# Reading an antibody interface on PatD, one side chain at a time

We start with an antibody Fv modelled against the helical surface of PatD, a cyanobacterial heterocyst frequency control protein.

Target sequence: MLPKSHFPLLSDWLNLLVEFQKIFTSNSDDIDQIFSQWRKIQNYLQTEIMTFEENNIDISAFPQWQSWQRETHRYWKLINTELLFWKSSVSPSTKQKRKESVLQHLQGMIQLTIKNQ

Starting design: VH: EVQLQESGPSLVKPSQTLSLTCSVTGDSVTSGYWSWIRKFPGNKLEYMGYISSGGITNYHPSLKSRISITRDTSKNQYYLQLNSVTTEDTATYYCARGYGDYWGQGTSVTVSS VL: DIVLTQSPATLSVTPGDSVSLSCRASQSAKSGIHWYQQKSHESPRLLIKYADELISGIPSRFSGSGSGTDFTLSINSVETEDFGMYFCQQLFKSPFTFGGGTKLEIK

Every structure and every shift in binding you will meet is computed, and none has been checked by experiment. Numbering runs sequentially along each chain, without an antibody numbering scheme.

Look first at VH. Tyr33, Ser52, Ser53 and the Gly54 backbone all hydrogen-bond to target Glu48, while VH Tyr50 and Asn58 do the same with target Asp12. VH Ile56 rests against target Asn43 and Tyr44, and VH Tyr99 against target Pro8.

Now VL. Lys30 and Phe92 lie against target Phe7 and Gln117. VL Tyr50 meets target Lys4 and Ser5, and VL Asp52 and Glu53 form salt bridges with that lysine. VL Ser94 and Phe96 sit by target Ser11, with Phe96 also reaching Pro8.

We compare each candidate with the parent, meaning the best design so far.

## 1. VL Ser31Ala/Gly32Glu

Our first candidate comes out far behind in the prediction. In the parent, both CDR-L1 residues graze target Phe7, and Ser31 also brushes target Lys4. After mutation, the Fv has no reliable placement. A charged glutamate may fit poorly where glycine sat beside an aromatic ring, though we cannot separate the two mutations.

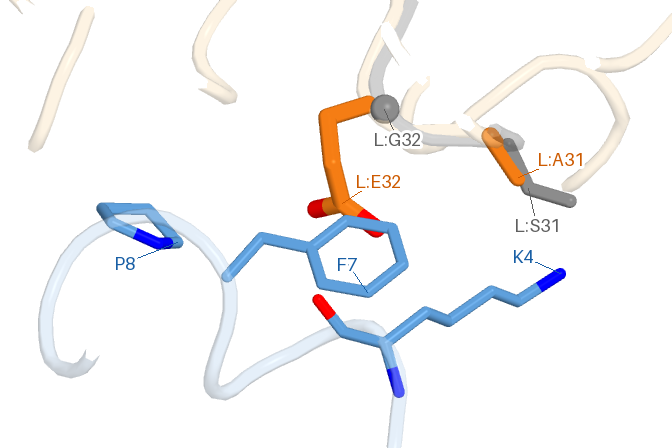
VL Ser31Ala/Gly32Glu is laid onto the parent's pose near target Lys4, Phe7 and Pro8, with old side chains gray, new ones orange and target residues blue. Here and below, any dashes link polar atoms that lie close in one sampled model; a bond that most other predictions lack is treated as absent in the text.

## 2. VL Ser31Glu/Phe92Leu

The predicted effect of this pair is negative. VL Glu31 leans on target Lys4, though without a salt bridge. In CDR-L3, Leu92 keeps the contact with target Phe7 but gives up Gln117. The smaller side chain may cover this patch less well, although either mutation could be responsible.

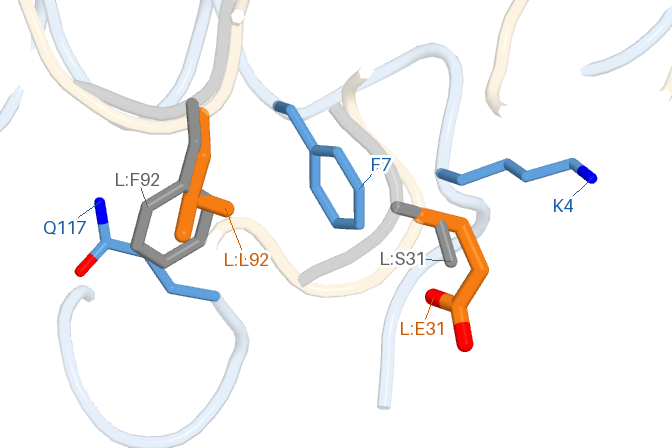
VL Ser31Glu/Phe92Leu is shown with target Lys4, Phe7 and Gln117.

## 3. VL Gly32Ser/Lys93His

This candidate lands well behind in the prediction. Originally, VL Gly32 only skims target Phe7 and VL Lys93 only skims target Ser11, yet now no dependable pose emerges. Both candidates that replace Gly32 lose their placement, which suggests little room there, but each carries a second mutation.

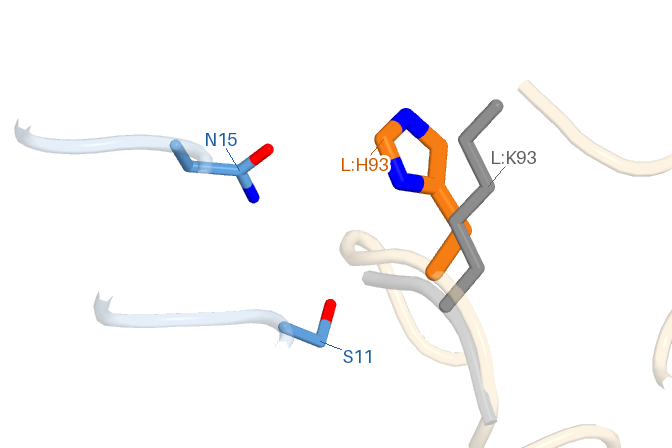
VL Lys93His appears beside target Ser11 and Asn15.

## 4. VH Tyr99Lys

Here one mutation has a strongly negative predicted effect. The CDR-H3 tyrosine lies against target Pro8, and with lysine the model cannot settle on a complex. Aromatic faces pair well with proline rings, and a flexible, charged chain is probably a poor substitute.

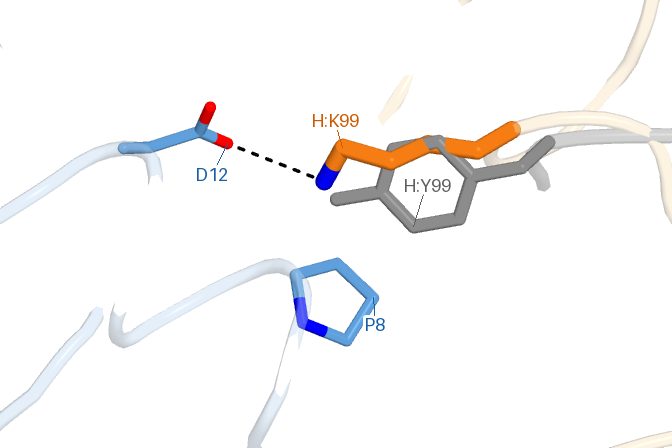
VH Tyr99Lys is shown with target Pro8 and Asp12.

## 5. VL Phe92Gln

Glutamine puts the design far behind in the prediction. The phenylalanine spans target Phe7 and Gln117, and its replacement leaves the binding pose uncertain. Since nothing else changes, we can infer that this site favors a large nonpolar ring over a polar amide.

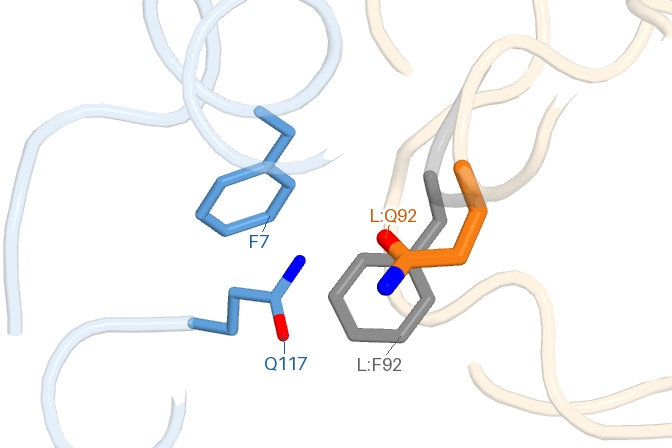
VL Phe92Gln is drawn with target Phe7 and Gln117.

## 6. VL Ser31Gly/Ile55Glu

The predicted effect is essentially neutral. VL Gly31 brushes target Lys4 and Phe7 just as serine does, and VL position 55, in CDR-L2, has no lasting contact with either side chain. The serine hydroxyl seems dispensable. We keep the starting design as parent.

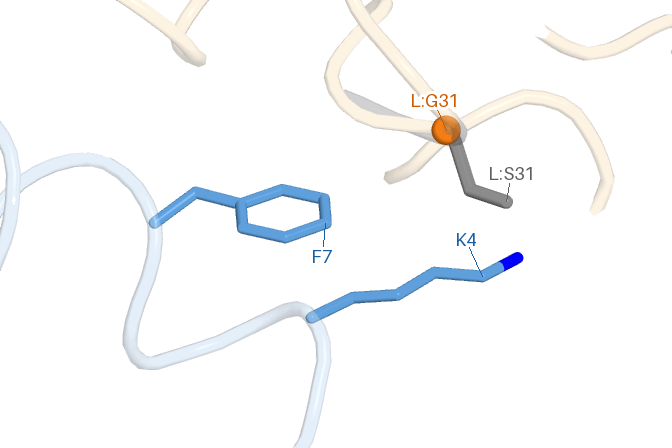
VL Ser31Gly sits near target Lys4 and Phe7.

## 7. VL Ser31Thr/Phe96Gln

Together these have a large negative effect in the prediction. The parent's VL Ser31 makes only glancing contact, whereas Phe96 in CDR-L3 presses against target Pro8 and Ser11. The candidate cannot be placed with confidence. Losing the ring is the likelier cause, but threonine is not tested alone.

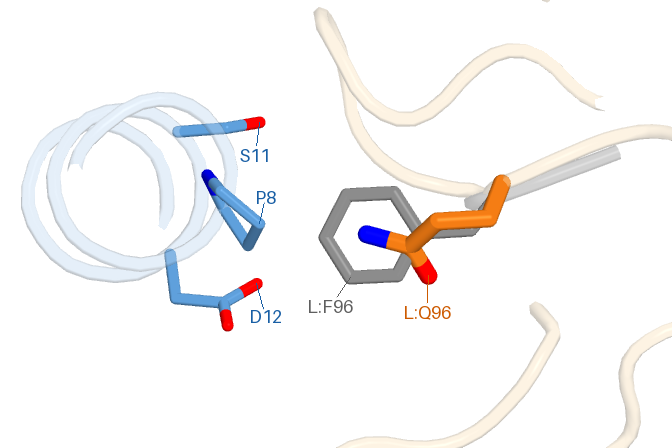
VL Phe96Gln is shown with target Pro8, Ser11 and Asp12.

## 8. VH Ser53Arg/VL Tyr50Trp

This candidate comes out ahead in the prediction. In CDR-L2, tyrosine covers target Lys4 and Ser5; tryptophan extends that to Phe7 and Pro8, though the backbone hydrogen bond to Lys4 drops out. VL Ser31 also settles against that lysine. In CDR-H2, Arg53 trades serine's hydrogen bond with target Glu48 for light contact with Thr47, Glu48 and Phe52.

The broader indole ring is a plausible source of the gain, but the mutations arrive together. Both enter the new parent.

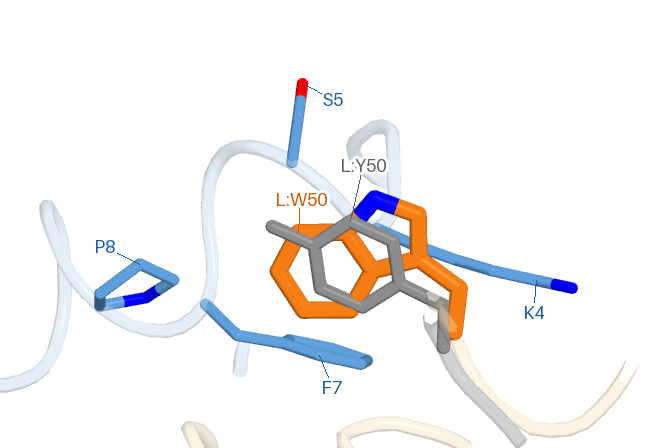
VL Tyr50Trp is drawn with target Lys4, Ser5, Phe7 and Pro8.

## 9. VH Tyr99Trp/VL Ser31Trp

With two more tryptophans, the predicted effect is negative. VH Trp99 meets target Pro8 as tyrosine does. VL Trp31 adds target Phe7 to its Lys4 contact, and VL Glu53 moves against Lys4, but VL Trp50 loses Phe7. The two VL rings may be competing for one surface, though the VH mutation could also contribute.

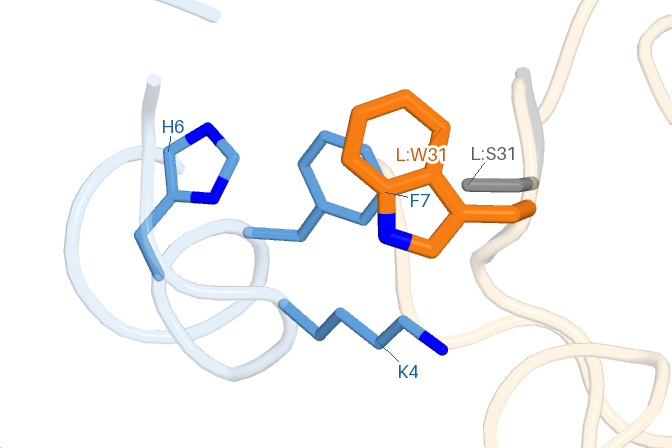
VL Ser31Trp appears with target Lys4, His6 and Phe7.

## 10. VH Ser52His

Histidine comes out behind in the prediction. Like serine, it hydrogen-bonds to target Glu48, and it also reaches target Thr47 and Tyr44. Elsewhere, VH Ile56 gains contact with target Lys40, and VH Tyr99 bonds to target Asp12. But notice the VH Gly54 backbone: its hydrogen bond switches from target Glu48 to Asn43. Perhaps the larger residue displaces CDR-H2, at a cost the extra contacts do not repay.

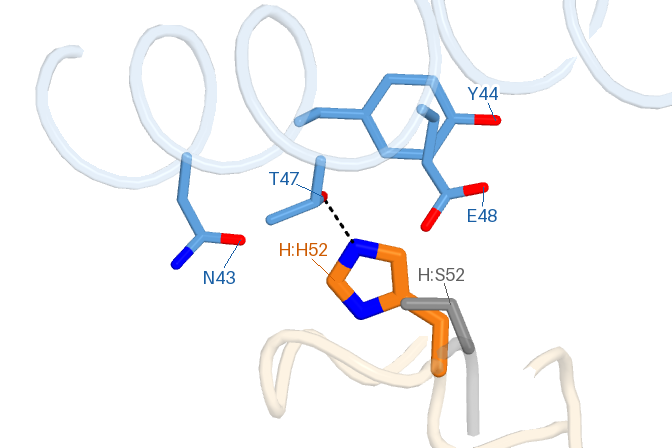
VH Ser52His is shown with target Asn43, Tyr44, Thr47 and Glu48.

## 11. VH Tyr99Asn/VL Phe96Leu

The prediction leaves this candidate a long way behind. In the parent, both rings touch target Pro8, and VL Phe96 also meets target Ser11 and Asp12. With two smaller side chains, no convincing pose remains. Stripping the aromatic cover from the proline is a likely explanation, though we cannot divide the cost.

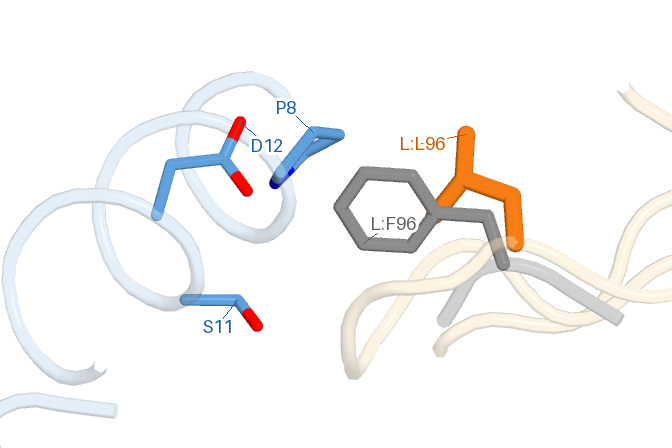
VL Phe96Leu sits beside target Pro8, Ser11 and Asp12.

## 12. VH Ile56Phe/VL Ser31Gly

The predicted effect here is positive. In CDR-H2, isoleucine touches target Asn43 and Tyr44, whereas phenylalanine lies against Leu16 and Tyr44, a more hydrophobic pairing that should suit its ring. VL Gly31 eases away from target Lys4, only grazing it and Phe7. Glycine was part of a neutral pair in candidate 6, so phenylalanine seems the likelier contributor, although it is not isolated. Both mutations carry forward.

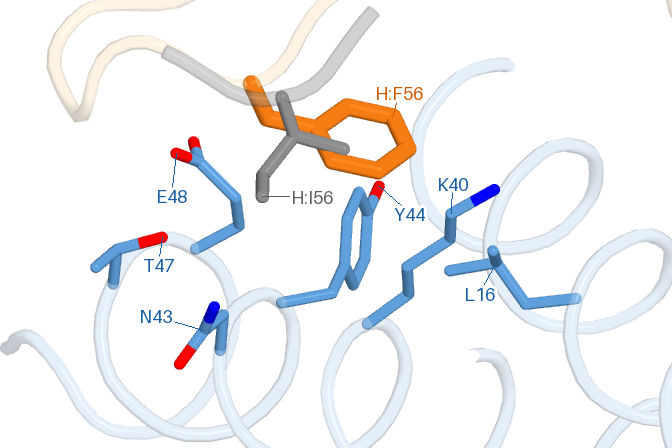
VH Ile56Phe is drawn with target Leu16, Lys40, Asn43, Tyr44, Thr47 and Glu48.

## 13. VL Ser94Asp

Aspartate moves the design ahead in the prediction. This CDR-L3 position keeps its backbone hydrogen bond to target Ser11 and now also rests against target Asp12. You would expect two nearby negative charges to repel, so the contacts do not really explain the gain. This candidate becomes the parent.

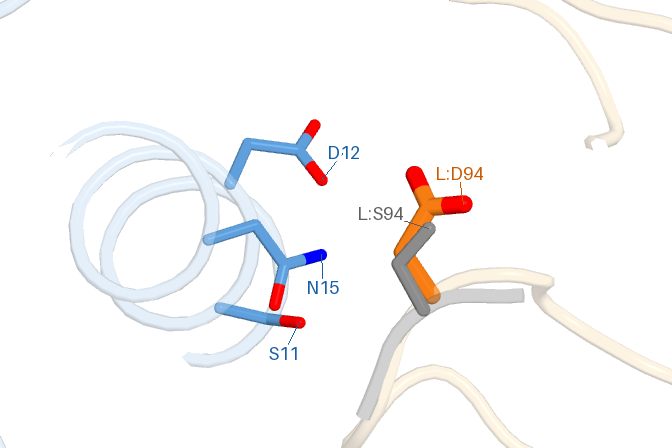
VL Ser94Asp is shown with target Ser11, Asp12 and Asn15.

## 14. VH Ser52His

On the current parent, this mutation has a strongly negative predicted effect. Serine hydrogen-bonds to target Glu48, while the histidine version has no trustworthy pose. As in candidate 10, the position seems to resist bulk. Nearby VH Phe56 might leave less room to adjust, but the two parents also differ in VL.

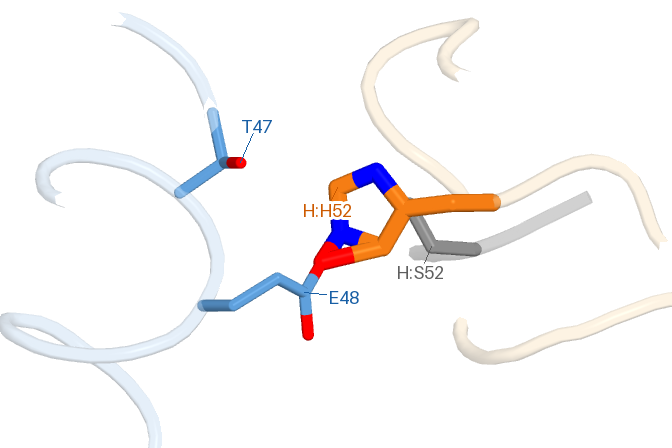
VH Ser52His appears beside target Thr47 and Glu48.

## 15. VH Tyr33Thr/VL Asp94Tyr

This pair falls behind in the prediction. In CDR-H1, the short threonine loses tyrosine's hydrogen bond to target Glu48 and makes no stable contact. VL Tyr94 retains the backbone bond to target Ser11 but leaves Asp12. VH Tyr50 also stops pressing on target Asp12, while VH Phe56 begins to. Either the lost Glu48 bond or the removal of aspartate could account for the setback.

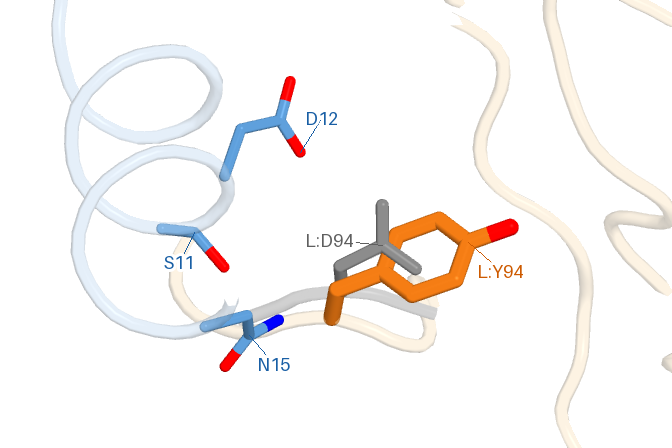
VL Asp94Tyr is drawn with target Ser11, Asp12 and Asn15.

## 16. VH Ser52Gly/VL Phe92Gln

In the prediction, this candidate comes out far behind. VH Gly52 has no hydroxyl to offer target Glu48 and only skims it, while VH Phe56 comes up against that glutamate. VL Gln92 holds on to target Phe7 but loses Gln117. Glutamine alone was costly in candidate 5, so we cannot say how much glycine adds.

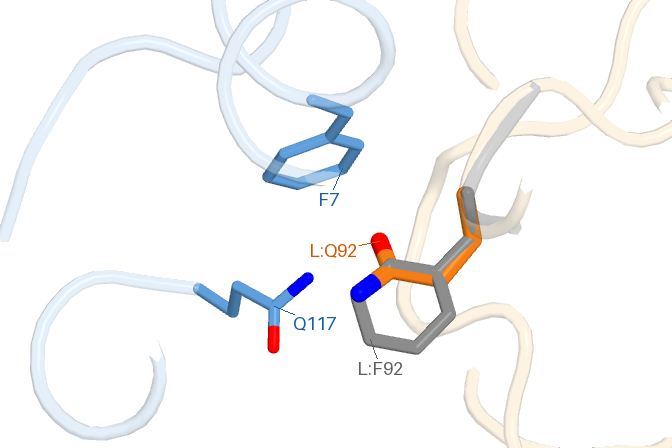
VL Phe92Gln is shown with target Phe7 and Gln117.

## What PatD asks of a binder

The best design is candidate 13, carrying VH Ser53Arg/Ile56Phe and VL Ser31Gly/Tyr50Trp/Ser94Asp. It comes out far ahead of the start in the prediction, with a confidently modelled interface. In that complex, VH Arg53 hydrogen-bonds to the backbone of target Glu48, and VL Trp50 has a backbone bond to target Lys4.

Final design: VH: EVQLQESGPSLVKPSQTLSLTCSVTGDSVTSGYWSWIRKFPGNKLEYMGYISRGGFTNYHPSLKSRISITRDTSKNQYYLQLNSVTTEDTATYYCARGYGDYWGQGTSVTVSS VL: DIVLTQSPATLSVTPGDSVSLSCRASQSAKGGIHWYQQKSHESPRLLIKWADELISGIPSRFSGSGSGTDFTLSINSVETEDFGMYFCQQLFKDPFTFGGGTKLEIK

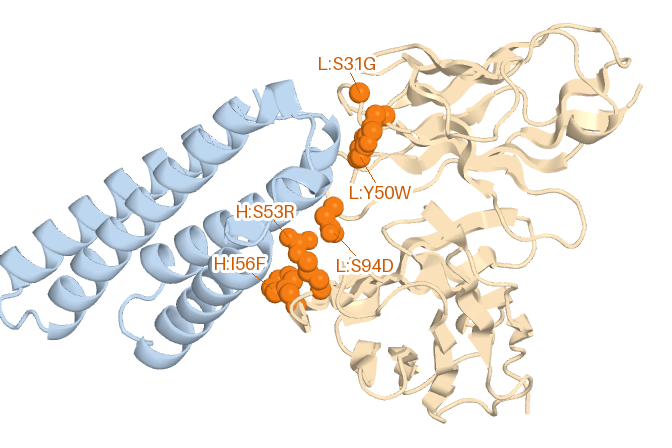
The whole final complex shows the target in pale blue and the binder in pale orange, with side chains that differ from the start as orange spheres.

So what do the predictions favor? First, aromatic cover for target Phe7 and Pro8: VL Trp50 across both, VL Phe92 on Phe7 and Gln117, and VL Phe96 and VH Tyr99 on the proline. A further ring, VH Phe56, appears to suit target Leu16 and Tyr44.

Second, they favor hydrogen-bond donors around the target's acids. VH Tyr33, a compact Ser52 and the Gly54 backbone serve Glu48, while VH Tyr50 and Asn58 serve Asp12. Aspartate is preferred to serine at VL 94, for reasons that remain unclear.

Finally, the predictions argue against polar replacements for VL Phe92 or VH Tyr99, and against histidine at VH 52. More tentatively, since the evidence comes from paired mutations, they favor keeping VL 31 and 32 small and avoiding smaller side chains at VL 96 and VH 33.